Side-chain changes in a minibinder against FlbT

The target was flagellar protein FlbT from Acetobacteraceae.

Target sequence: MSTLVLELRHGDMLIVNGAPIRFRSRTRVELTSRARFLFGKQILPAEAATTPARRIYFALQTAYIGNDEERAGGLALARDLVAEYRASAAGDDAKVLVNRALEAAEMDECYEALKLIRRVMRQEEAAGEPEAGLAYAG

Starting binder sequence: MTEREKLVAKAKEYISAMKNGEDADPEEVEEVIDLALKEIYETDDEEVLDTLYELIYLFHIVFVGN

This is the structural model for those sequences.
């Protein structure tokens, strides 16, 4: 049976089944059975959840990696945030992705949900300035 | 092709195979996983990171016990 071996560095975070682990030195970790996990750059810190897509990501991150109570709360928050996003001036493509992400999360496919929201986050970053910025430039 | 580009291409091939239920040799995938784990510290390219993290996740889901 294969196992997953992760190598974490000083200051890195790994979250496994709701337990956050910070590494104080370079460490190899073997995941010997299935677990819900996120590590390194996948983890969005709460203080970075400052845009519409990032807020949805953080809620779904909680729905995926939190303890039982946190997961239910994260999913509930994600439903509210997706409804707000769909009612906003966001582009149709982004709204489709956000809706698909929530659908995946409702089916307990939270990793797929997170992947879809990362695409929306990249679209937000590629836009750089909001549409108001384009009006000023243009 | 750069070594990073070769790694990403191989990762995409295995991601596709694992998603479609196609046979993949776990020993061959593990070799790509080892390279991916190192590369995620060497790049800030979000699309590359997305691909490499997905490979690591799918390997865990498909080949790790239980």
């Amino acid at each position: 049976m294969s196992t997953l071996v992760l190598e974490l560095r000083h200051g890195d975070m790994l979250i496994v089944n709701g337990a956050p682990i910070r590494f104080r030195s370079r460490t190899r970790v073997e995941l010997t059975s299935r677990a819900r996990f996120l590590f390194g750059k996948q983890i969005l810190p709460a203080e970075a959840a400052t845009t519409p897509a990032r807020r949805i990501y953080f809620a779904l991150q909680t729905a995926y990696i939190g303890n039982d109570e946190e997961r239910a709360g994260g999913l509930a928050l994600a439903r509210d945030l997706v409804a707000e996003y769909r009612a906003s001036a966001a582009g149709d493509d982004a709204k489709v992705l956000v809706n698909r992400a929530l659908e995946a999360a409702e089916m307990d496919e939270c990793y797929e949900a997170l992947k879809l929201i990362r695409r929306v986050m990249r679209q937000e970053e590629a836009a750089g300035e909001p549409e108001a910025g384009l009006a000023y430039a243009g | 092709m750069t070594e990073r580009e070769k790694l990403v291409a191989k990762a995409k091939e295995y991601i596709s195979a694992m998603k479609n239920g196609e046979d993949a040799d776990p020993e061959e995938v593990e070799e790509v996983i080892d390279l991916a784990l190192k590369e995620i510290y060497e790049t800030d390219d979000e699309e590359v990171l997305d691909t490499l993290y997905e490979l690591i996740y799918l390997f865990h889901i498909v080949f790790v016990g239980n």

All structures and binding effects described here were computed, and none was measured.

The first step, Leu49Ile/Phe63Gly, ranked worse than the starting design, which served as the reference. In the binder's third helix, residue 49 lay against target Lys41 either way, and residue 63 only grazed the target. Contacts with target Ser2, Thr3 and Leu6 disappeared elsewhere. Both new residues favor helices less, a possible cause, but their effects could not be separated.

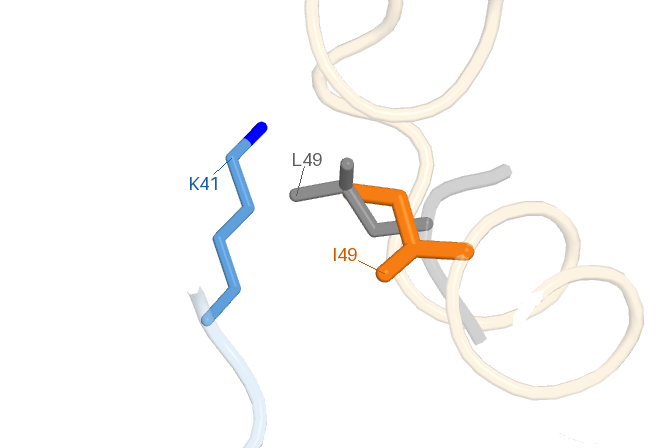
Leu49Ile beside target Lys41, with the old side chain gray, the new one orange and target residues blue. In every panel, a dashed line is a polar contact in that particular model; the discussion ignores those that don't recur across predictions.

With Asp44Trp, in a binder loop, predicted affinity decreased. Aspartate had formed a salt bridge with target Lys41, whereas tryptophan found no lasting partner. Binder Ile40 also lost its contacts with target Phe39 and Lys41, suggesting that the surrounding region was disturbed.

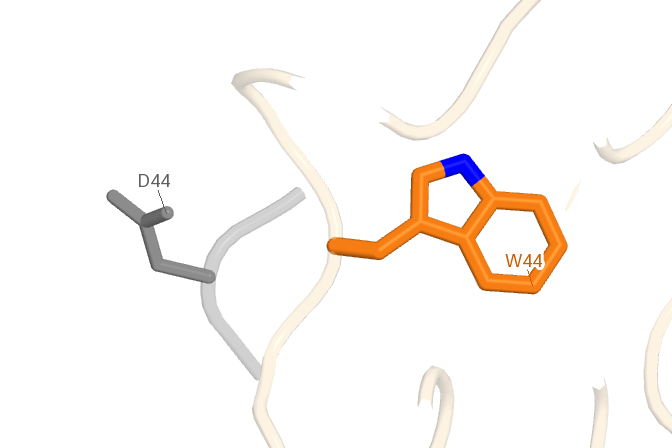
Asp44Trp, with the old binder laid onto the new pose and no target residue near enough to draw.

Tyr41Asn, in the second helix, left computed binding about the same. Tyrosine had hydrogen-bonded to target Asp12 and the Glu7 backbone, while the shorter asparagine kept only the packing against Arg9. Those bonds apparently added little, and the reference stayed as it was.

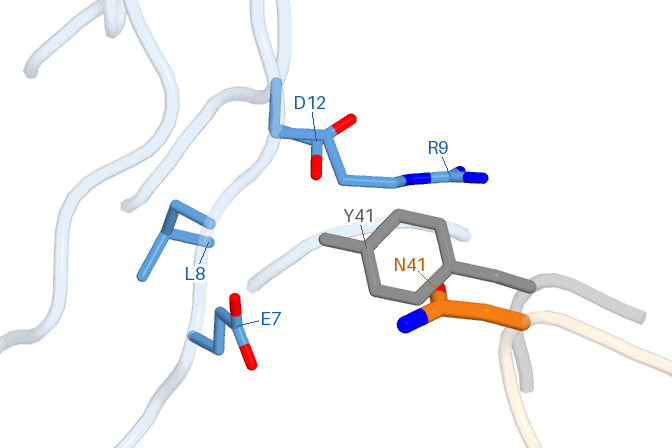
Tyr41Asn near target Glu7, Arg9 and Asp12.

Glu46Lys/Glu54Lys reversed two charges on the third helix and ranked far worse. Glu46 had rested against target Arg122, and Glu54 had paired with target Lys115. The variant could not be placed reliably, so its contacts are unknown, although repulsion from this largely positive surface is a plausible explanation.

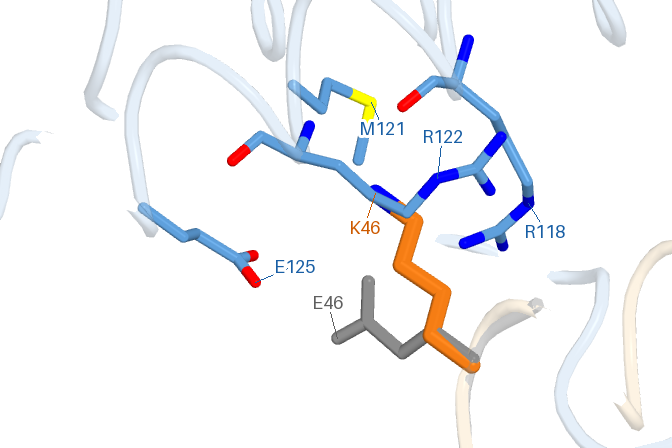
Glu46Lys, laid onto the earlier design's pose, near target Arg118, Arg122 and Glu125.

The modelled interface deteriorated with Ile56Trp, in the third helix. Isoleucine had fitted against target Leu4 and Phe39. Tryptophan reached Leu6 as well, but binder Leu37 and Ile40 lost touch with Phe39, as if the large ring had crowded its neighbors off this hydrophobic patch.

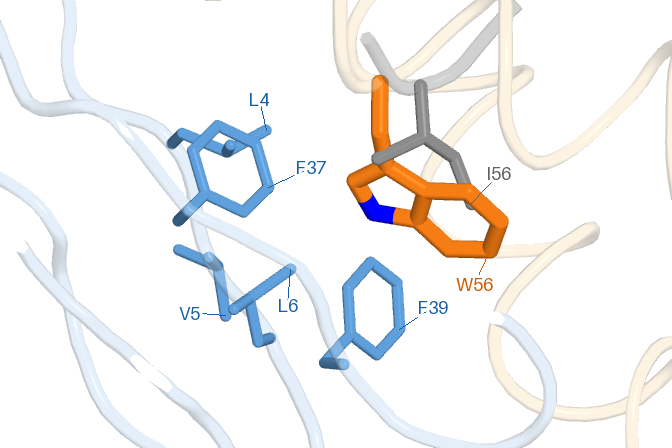
Ile56Trp among target Leu4, Leu6, Phe37 and Phe39.

Predicted affinity increased with His60Asn, which became the reference. Histidine, late in the third helix, had touched target Leu4, Leu31, Arg34 and Phe37 and hydrogen-bonded to the Ala35 backbone. Asparagine gave up the leucines but bonded to the backbones of both Ser33 and Ala35. The compact amide may have allowed a closer fit: although two contacts were lost elsewhere, binder Ile33, Tyr53 and Ile56 each gained one.

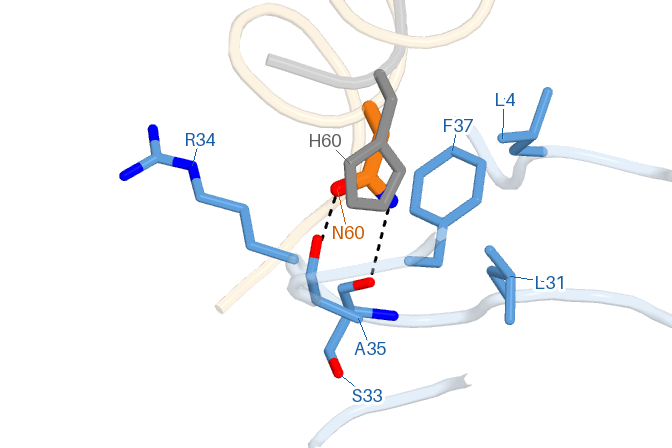
His60Asn beside target Ser33, Arg34, Ala35 and Phe37.

Tyr53Gln was expected to give a weaker binder than this new reference. From the middle of the third helix, tyrosine had packed against target Phe39, Lys41 and Gln42 and hydrogen-bonded to the backbones of the first two. Glutamine retained only the Gln42 contact and a bond from its own backbone to target Tyr111, probably lacking the ring's reach and breadth.

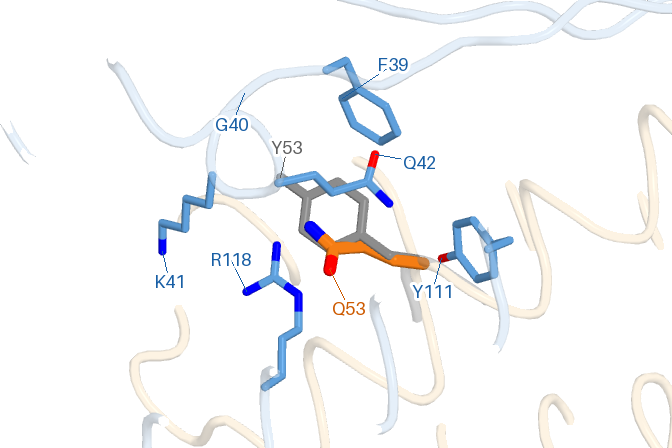
Tyr53Gln near target Phe39, Lys41, Gln42 and Tyr111.

Computed binding went down with Glu46Asp/Phe59Leu, both in the third helix. Aspartate kept glutamate's contacts, but leucine lost phenylalanine's packing against target Ser2 and Leu4, and the salt bridge from binder Asp44 to target Lys41 vanished. The missing ring may have mattered, though neither change was tested alone.

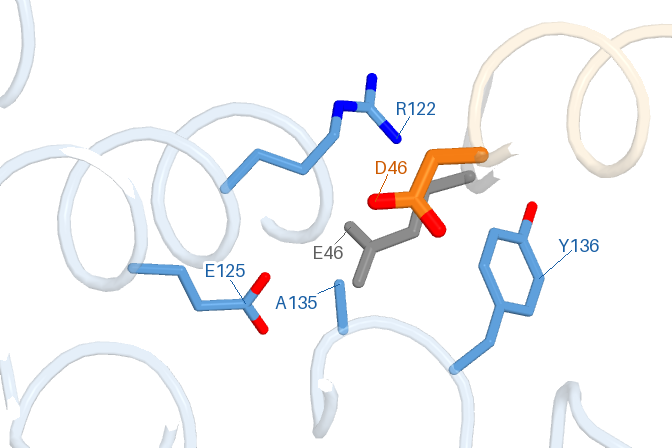
Glu46Asp beside target Arg122 and Glu125.

The next step, Tyr41Arg, ranked about level with the reference and was not kept. Arginine replaced a hydrogen bond to target Asp12 with a salt bridge and bonded to the Glu7 backbone. It also brought positive charge near target Arg9, which may have cancelled the benefit.

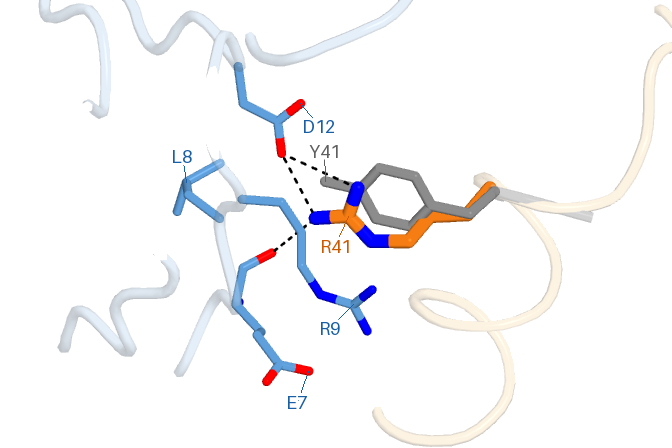
Tyr41Arg near target Glu7, Arg9 and Asp12.

With Glu47Trp/Asn60Arg, predicted affinity decreased sharply. Glu47, early in the third helix, had hardly reached the target, while tryptophan lay against target Arg119 and Arg122. Arginine at 60 added packing with target Leu4 and Leu31 but lost the Ala35 backbone bond. A long, positive side chain may suit the site beside target Arg34 poorly, but the tryptophan could also have contributed.

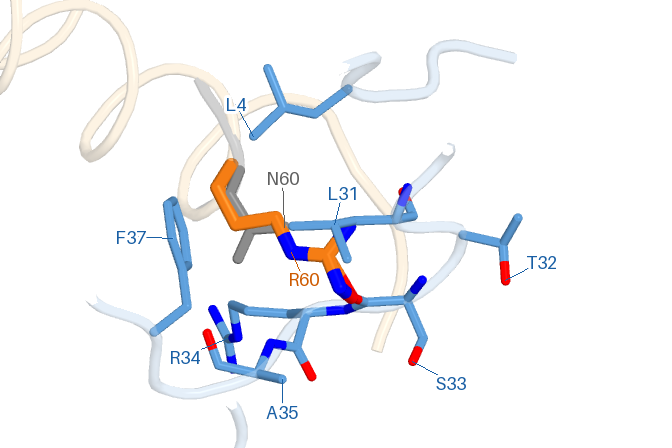
Asn60Arg among target Leu4, Leu31, Ser33, Arg34, Ala35 and Phe37.

The modelled interface improved with Glu30Gln/Ile61Gln, and both changes joined Asn60 in the reference. In the second helix, Glu30 had only brushed target Ser2 and Thr3, whereas Gln30 packed against Val5 and hydrogen-bonded to its backbone. In the third, Ile61 had bonded through its own backbone to target Arg34, whereas Gln61 lay against Arg34 and bonded to the Ala35 backbone. Amides can both donate and accept hydrogen bonds, which suits exposed backbone, although either change might account for the gain.

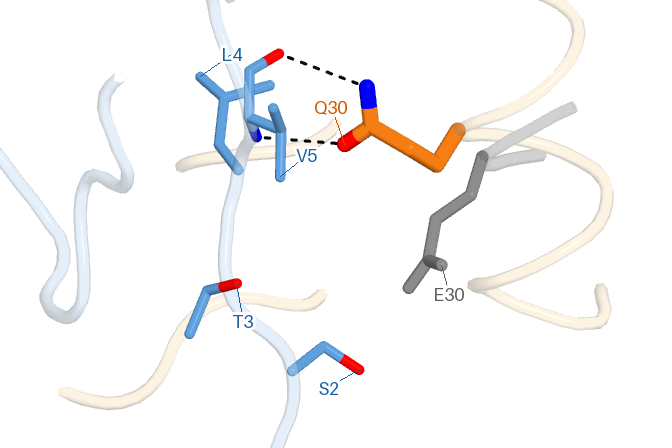
Glu30Gln beside target Ser2, Thr3, Leu4 and Val5.

Tyr41Arg, tried on this reference, again left predicted affinity essentially unchanged. Tyrosine's hydrogen bonds to target Asp12 and the Arg9 backbone gave way to an Asp12 salt bridge and a Glu7 backbone bond, with Arg9's like charge still close. Tyrosine was retained.

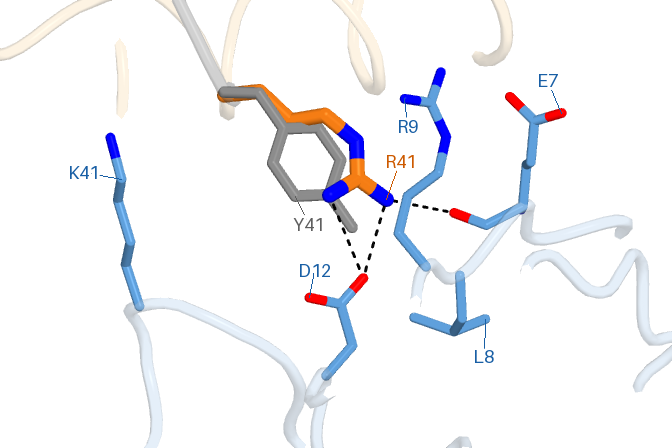
Tyr41Arg with target Glu7, Arg9, Asp12 and Lys41.

Tyr41Arg/Phe59Tyr also ranked about the same and was not carried forward. Arginine behaved as before. Tyr59 preserved phenylalanine's contact with target Leu4 and added packing and a backbone hydrogen bond at target Thr3. Either aromatic ring seemed acceptable there, with no evident reward for the hydroxyl.

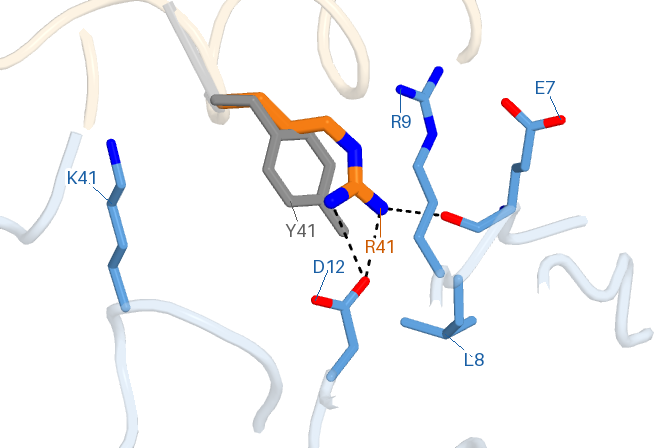
Tyr41Arg in the double variant, near target Glu7, Arg9 and Asp12.

Thr43Gln/Tyr53Met was expected to be a far weaker binder. Loop residue 43 kept its backbone bond to target Lys41. Methionine still touched target Phe39 and Gln42 but made none of tyrosine's hydrogen bonds, and binder residues 40, 49 and 53 all lost contact with Lys41. Together with Tyr53Gln, this suggested a need for tyrosine, though a cost from Gln43 could not be excluded.

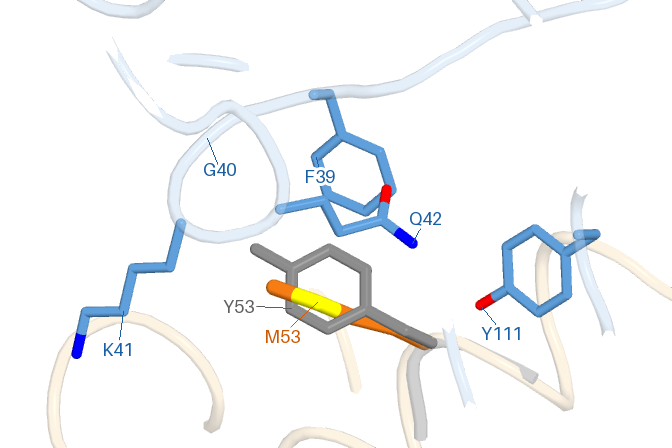
Tyr53Met near target Phe39, Lys41, Gln42 and Tyr111.

Computed binding held roughly steady with Glu46Gly, which was not adopted. Glycine exchanged packing against target Arg122 for a hydrogen bond from its backbone and removed a negative charge near target Glu125. The glutamate side chain thus appeared dispensable.

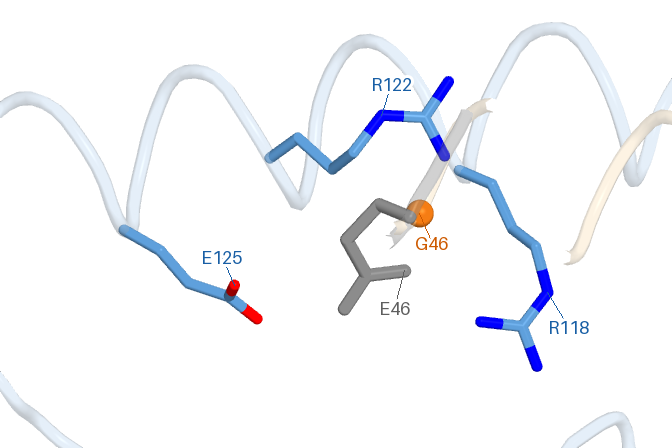
Glu46Gly beside target Arg118, Arg122 and Glu125.

Glu46Gln/Leu49Trp ranked worse. Glutamine stayed against target Arg122 and replaced the like-charge pairing with Glu125 by a hydrogen bond, while tryptophan lay against target Lys41 as leucine had. These contacts did not explain the decline.

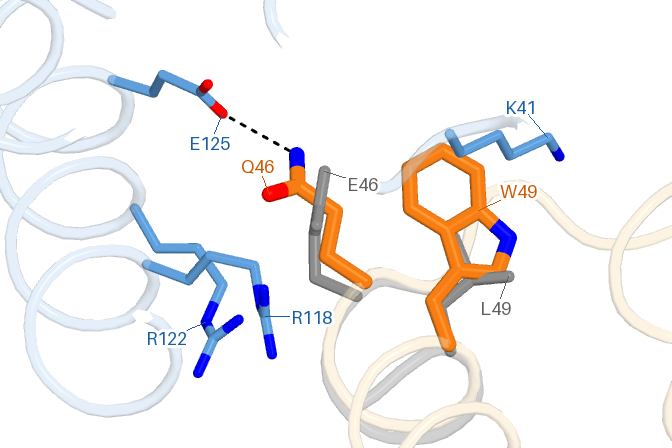
Glu46Gln/Leu49Trp with target Lys41, Arg118, Arg122 and Glu125.

Gly65Leu, in the binder's tail, made no appreciable difference to predicted affinity and was not kept. Both residues merely skimmed the target loop from Thr32 to Arg34, and a new bond from binder Asn66 to the Arg34 backbone brought no evident benefit.

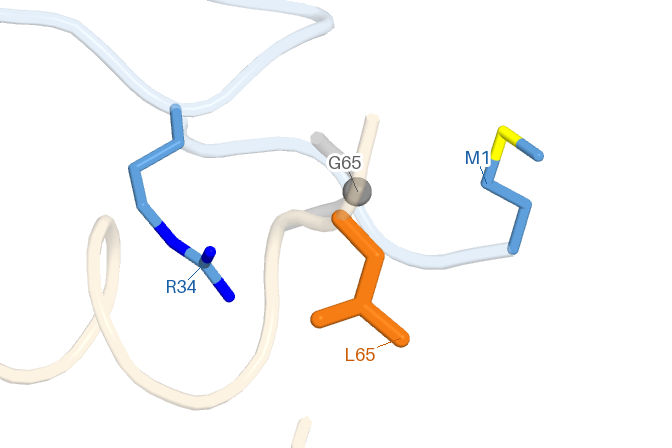
Gly65Leu near target Met1 and Arg34.

The best design of the series carried Glu30Gln/His60Asn/Ile61Gln. It ranked far better than the start, and its interface was predicted with confidence.

Final binder sequence: MTEREKLVAKAKEYISAMKNGEDADPEEVQEVIDLALKEIYETDDEEVLDTLYELIYLFNQVFVGN

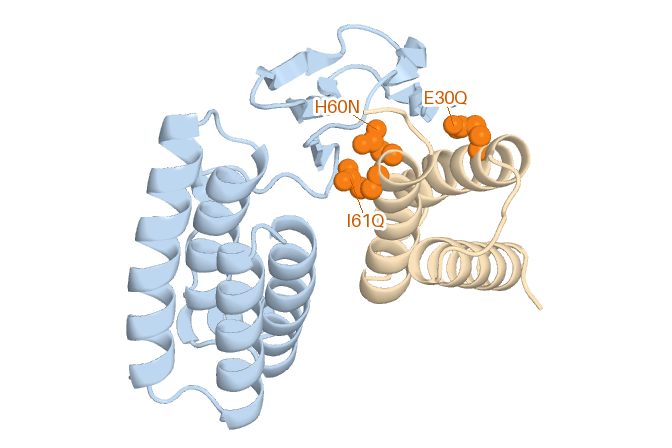
The final complex, with the target pale blue, the binder pale orange and the side chains changed by Glu30Gln/His60Asn/Ile61Gln as orange spheres.

Against FlbT, the predictions favored neutral amides that could reach exposed target backbone: asparagine at binder position 60 for Ser33 and Ala35, and glutamines at 30 and 61, tested only together, for Val5 and Ala35. They favored tyrosine at 53 against the target stretch from Phe39 to Gln42. The hydrophobic patch of target Leu4, Leu6, Phe37 and Phe39 was covered by binder Ile33, Leu37 and Ile56, with an aromatic ring apparently preferred at 59. Acidic binder residues at 47, 50 and 54 paired with target Arg122 and Lys115, while positions 41 and 65 tolerated the substitutions tried and 46 tolerated glycine.

The predictions argued against tryptophan at 44 or 56 and against replacing Tyr53. From paired changes only, they also disfavored lysines at 46 and 54, arginine at 60 with tryptophan at 47, and both variants that replaced Leu49. Extra contacts alone did not ensure higher predicted affinity.